The target is an HTH marR-type domain-containing protein from Actinomycetes.

Target sequence: MPIPERLGSHLKRAEQALNAAKQAALRPAHLTVSQYAALLYLSQNPGISAAALARACAVTPPTMNTVLKNLQENGLIERTPHEWHRNILETRLTEKGARVLADGDARAVRVERGLAAEFSDEERETLIALLGRCIGFLETARRDD

Starting minibinder: SQKEIVIQFFSVKEALRTKVPEENRPRGQKIADYMADLLMATGEEGLTQEDVDIFLNPYKELQ

The predicted pose of the binder on its target:
Amino acid sequence: MPIPERLGSHLKRAEQALNAAKQAALRPAHLTVSQYAALLYLSQNPGISAAALARACAVTPPTMNTVLKNLQENGLIERTPHEWHRNILETRLTEKGARVLADGDARAVRVERGLAAEFSDEERETLIALLGRCIGFLETARRDD
Amino acid sequence: SQKEIVIQFFSVKEALRTKVPEENRPRGQKIADYMADLLMATGEEGLTQEDVDIFLNPYKELQ
């Protein structure tokens, strides 16, 4: 099957293009895409484990720990001992982290709005549904292996 | 032995994910994720019997 006929080739290129656009948009906020994603998920899930956060951000646990260490050093998050065990850390945004996230999110959302504007409402709904079908099939195929 | 501690830790972690009643599986998964965080912080060689024992009570409560 030629590369231009493969759905996987188009999905990979679209993801890479989106990531590059977000990275450029986030540069004035001094955030990488991974840092932005971590802050975003933390804002919606205070106290989330690093393992769960890594899955949400589609990065490895060691990568997520590096991201969290950097965010903590910059005062954007705080990590406090969990009541079950002092060596388990709950992670949440600081007030500074929330402000930095708000600035970064405004920049990232402009990219998303620009992308959405290339489509009618119907086209956007169809594209989301078709991408959902791709994901559903691929997750099932991976589990069967 | 250290090998026995590591085996017990992973056994409890897996039981929290898959052996608790269906209605408690989300809570079990959340606890197992904290166990993964602890493992990342200590490594297998840094695990203690106390680390295993702390998670036995949450496991029993979800039975």

All structures and changes in binding described here came from computation, and none was measured.

Trial 1 introduced Y34F+P58L, which was predicted to be highly advantageous. On binder helix 2, Y34 had hydrogen-bonded to the backbone of target G47 and rested against target S49, H82, W84 and I88. Phenylalanine, lacking the hydroxyl, gave up that bond but kept the other contacts and added target I48. On binder helix 3, L58 reached target W84, where proline had made no lasting contact. Better nonpolar packing may explain the gain, though neither mutation could be credited alone. The pair became the baseline.

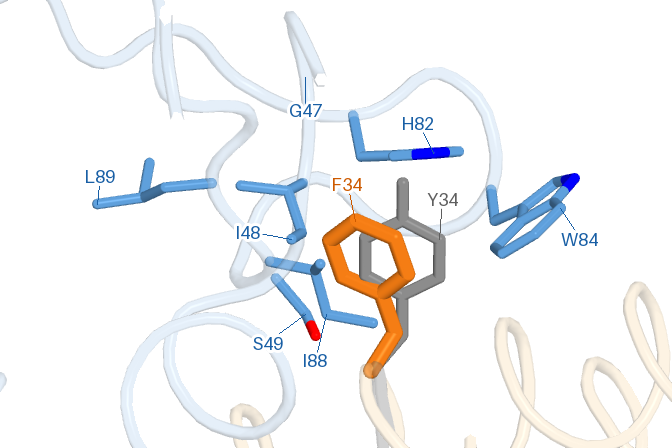
Y34F beside target G47, I48, S49, H82, W84 and I88, with the old side chain gray, the new one orange and target residues blue. Here and below, any dashes link polar atoms that lie close in one sampled model; the text goes by what most predictions agree on, which may be fewer bonds.

In trial 2, F34L+D37V was predicted to be severely damaging. Binder D37 had hydrogen-bonded to the backbone of target A50 and A51, which a valine side chain cannot do, and leucine removed the ring at position 34. The variant could not be placed reliably on the target, so either loss might have been responsible.

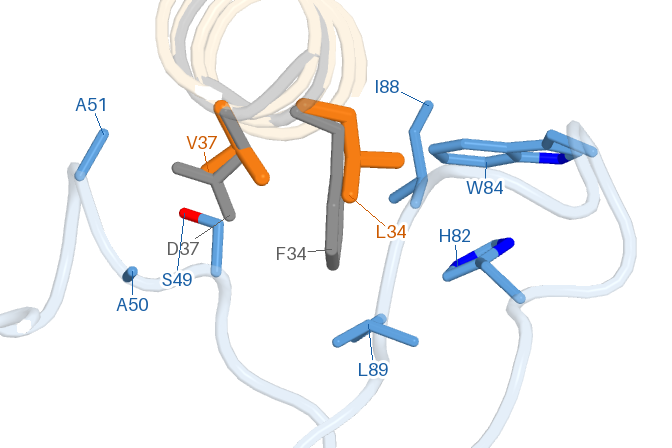
F34L+D37V laid onto the baseline's pose, near target S49, A50, A51, W84 and I88.

Trial 3 made I54G, a mutation predicted to be damaging. On binder helix 3, I54 had only grazed target W84 and H85, and glycine made no consistent contact. Elsewhere, binder K30 met target W84, while binder D33 left target A52. Even light packing may have mattered, or glycine's flexibility may have loosened the helix.

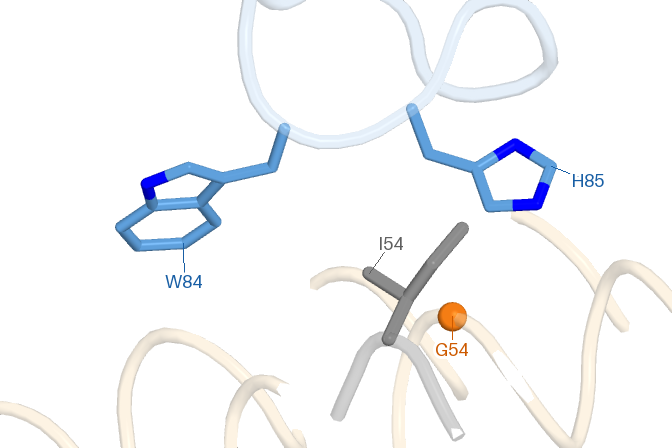
I54G beside target W84 and H85.

For L38V, in trial 4, the predicted effect was very damaging. L38 had extended from binder helix 2 to target H85 and I88, and no dependable binding arrangement emerged with valine. Both residues are hydrophobic, so valine's shorter reach or poorer suitability for helices was a plausible cause.

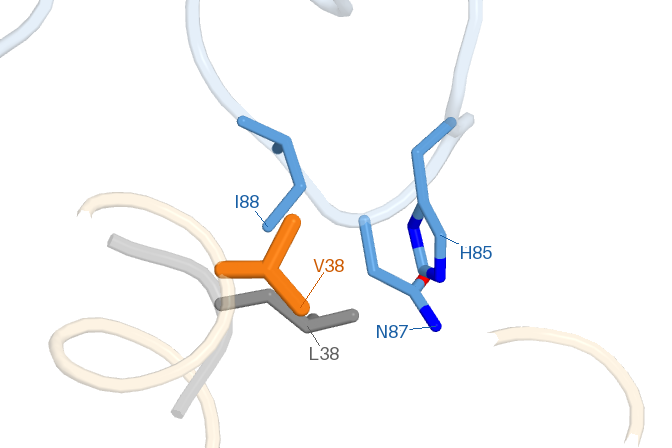
L38V near target H85, N87 and I88.

Trial 5 combined R27K+T42I on binder helix 2 and was predicted to be damaging. Lysine lost the faint contact that R27 had made with target W84, while isoleucine gained one with target N87. Binder D33 also slipped from target A52. These small shifts did not clearly explain the result.

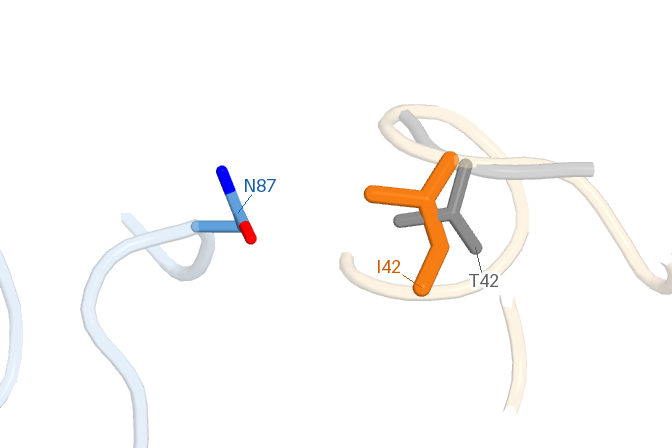
T42I beside target N87.

F34V+L38S followed in trial 6, with a strongly damaging predicted effect. Together, binder F34 and L38 had covered a patch including target H82, W84, H85 and I88. A small valine and a polar serine probably could not fill that space, although the modelled complex was too uncertain to show their contacts.

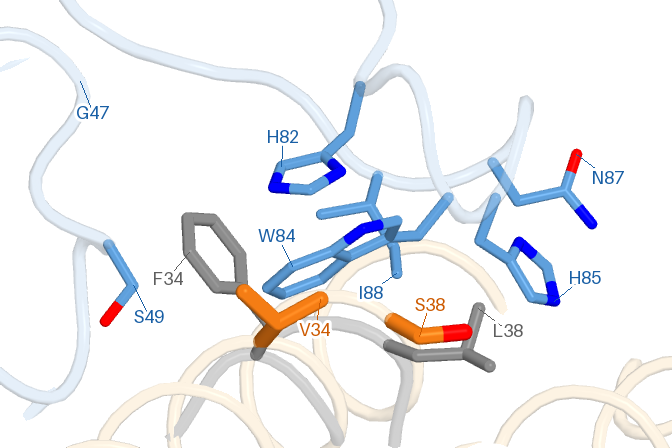
F34V+L38S among target S49, H82, W84, H85 and I88.

Trial 7, D37Y+L58V, was predicted to be severely damaging and yielded no trustworthy placement. Tyrosine replaced the compact carboxylate that had bonded to the backbone of target A50 and A51, and valine shortened the side chain that had reached target W84. Lost hydrogen bonds, crowding or thinner packing could each have contributed.

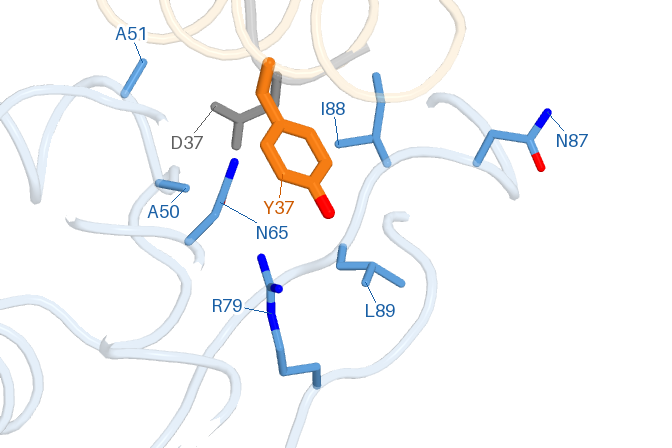
D37Y laid onto the baseline's pose, near target A50, A51, N65 and L89.

In trial 8, the prediction for D33S+L58W was that it would be highly damaging. Binder D33 had formed a salt bridge with target R55, a pairing unavailable to neutral serine. Tryptophan may also have been too bulky where binder L58 had met target W84. With the variant's position unresolved, both explanations remained tentative.

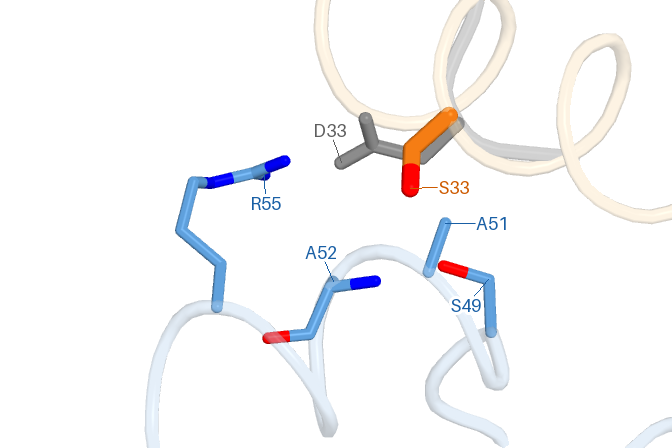
D33S laid onto the baseline's pose, near target S49, A51, A52 and R55.

Trial 9 tested F34R, which was predicted to be very damaging. Arginine hydrogen-bonded to the backbone of target G47 and kept the ring's neighbors except target I48. Elsewhere, binder T42 gained target N87 and binder D33 lost target A52. The hydrogen bond apparently could not compensate for putting a flexible, charged chain in place of a flat, nonpolar ring.

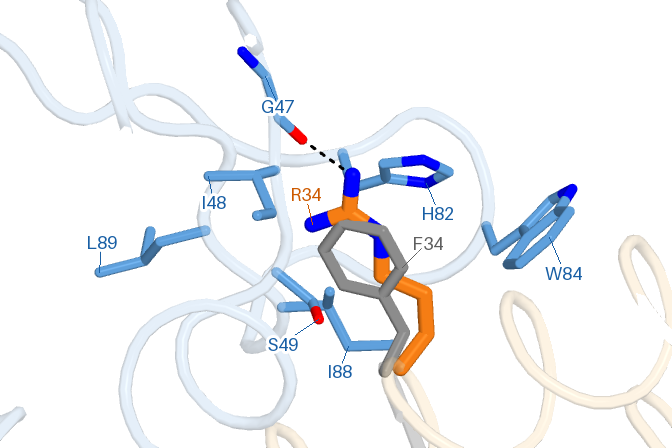
F34R among target G47, I48, S49, H82, W84 and I88.

Q29V+F34Y, in trial 10, was predicted to be damaging. Valine lost the glancing contact of binder Q29 with target R55, and binder D33 parted from target A52. Tyrosine recovered its bond to target G47 but no longer packed against target I48. This fitted a preference for phenylalanine, though Q29V may have shared the cost.

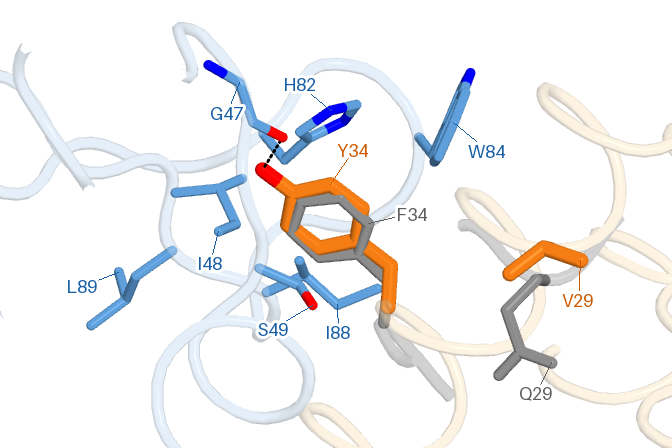
Q29V+F34Y, shown with target G47, I48, S49, H82, W84 and I88.

Trial 11 brought F34H+M40D, predicted to be severely damaging. On binder helix 2, M40 had leaned against target P62, a nonpolar surface that offers little to a charged aspartate. Histidine made position 34 more polar too. No reliable complex emerged, perhaps because both patches of packing suffered.

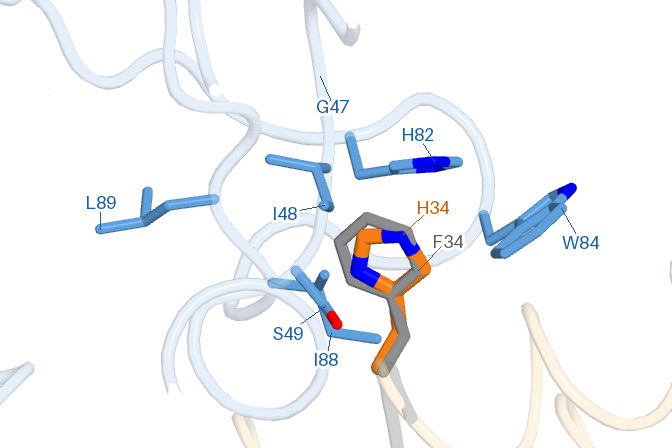
F34H near target I48, S49, H82, W84 and I88.

A strongly damaging effect was predicted for Q29K+M40L in trial 12. Leucine contacted target P61 instead of P62, and lysine lost glutamine's light touch on target R55. Binder R17 came close to target R55, and binder D33 lost target A52. Repulsion between positive charges or a poorer fit of branched leucine could have been responsible.

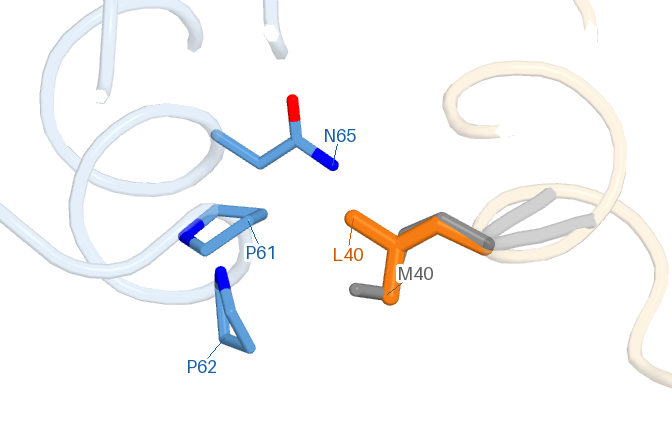
M40L beside target P61, P62 and N65.

Trial 13 made F34H alone, and it was predicted to be highly damaging. Histidine retained target S49, W84 and I88 but lost I48 and H82, while binder D51 gained packing against target H85. An aromatic ring was apparently insufficient when it was smaller and more polar.

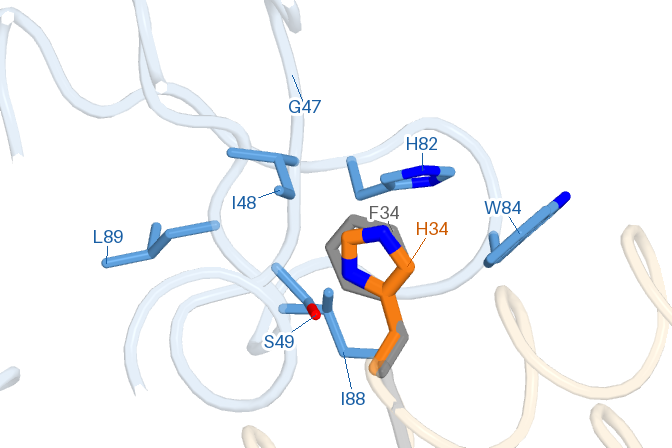
F34H among target I48, S49, H82, W84 and I88.

Trial 14 made I54L, and it was predicted to be advantageous. Where isoleucine had merely brushed target W84 and H85, leucine settled against W84. The two residues are the same size, but leucine branches farther from the backbone, which may have suited both the tryptophan ring and the binder's helix. Together with I54G, this suggested that packing here mattered. I54L joined the baseline.

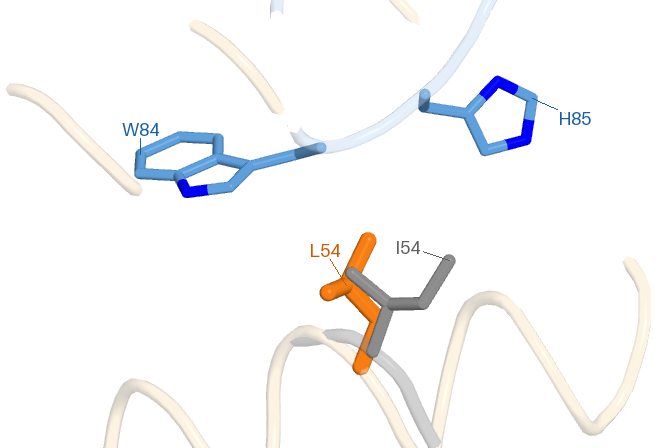
I54L beside target W84 and H85.

In trial 15, F34H was applied to the updated baseline and was predicted to be very damaging. Histidine again missed target I48 and H82 while keeping S49, W84 and I88. Having leucine at binder position 54 did not rescue the mutation.

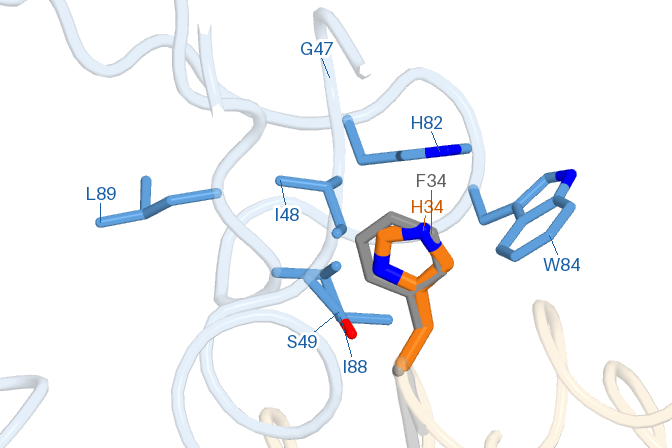
F34H shown with target I48, S49, H82, W84 and I88.

K30M+T42V, on binder helix 2, was predicted to be advantageous in trial 16. Lysine had lacked a stable target contact, whereas methionine just reached target W84. Valine lay against target N87, as threonine had in this baseline. Less polar side chains at the interface edge may have helped, but the contacts changed little and the mutations were not tested separately. Both entered the baseline.

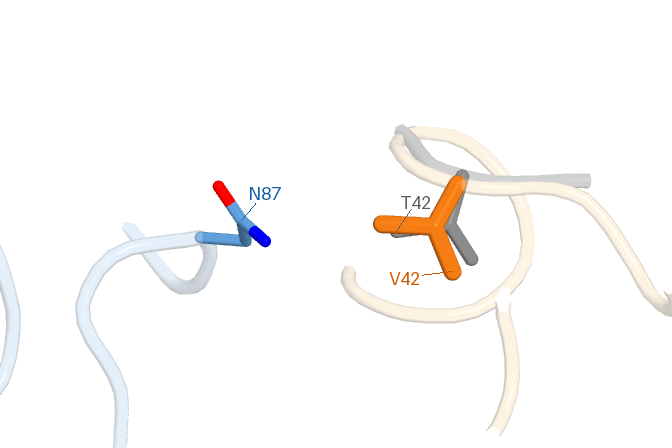
T42V beside target N87.

Trial 17 placed F34H in that baseline, with a severely damaging predicted effect. This time histidine kept target H82 as well as S49, W84 and I88, losing only I48. Reaching most of the same neighbors seemed no substitute for phenylalanine's larger nonpolar face.

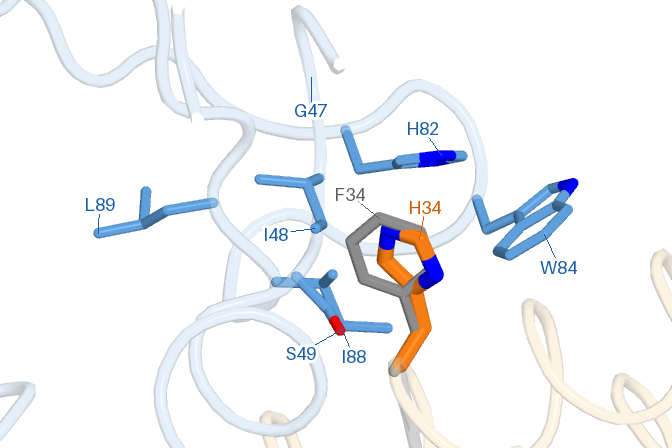
F34H beside target I48, S49, H82, W84 and I88.

The best design overall carried K30M+Y34F+T42V+I54L+P58L. It was predicted to bind far better than the starting design, and its interface was modelled with confidence.

Final minibinder: SQKEIVIQFFSVKEALRTKVPEENRPRGQMIADFMADLLMAVGEEGLTQEDVDLFLNLYKELQ

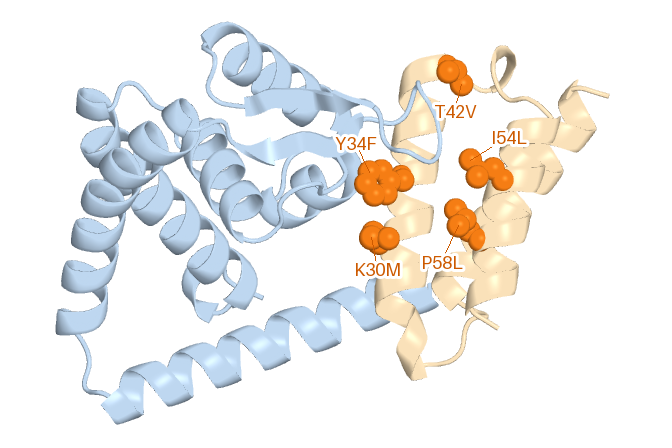
The whole final complex, with the target pale blue, the binder pale orange and side chains that differ from the start as orange spheres.

For this target, the predictions favored phenylalanine at binder position 34, lying against target I48, S49, H82, W84 and I88. Around it they favored hydrophobic packing: binder L38 against target H85 and I88, and binder L54 and L58 against target W84. Binder M30 and V42 were favored as a pair at the edge.

The best design also kept binder D37 bonded to the backbone of target A50 and A51, binder D33 paired with target R55, and binder M40 against target P62. Two aspartates and a flexible nonpolar chain appeared to suit these sites, although each was changed only alongside another mutation. Binder I31, D51 and F55 contacted target W84, H85 and I88, respectively, but were never varied.

The predictions argued most clearly against histidine or arginine at binder position 34, valine at 38 and glycine at 54. They also discouraged trading phenylalanine's nonpolar fit for a hydrogen bond to target G47.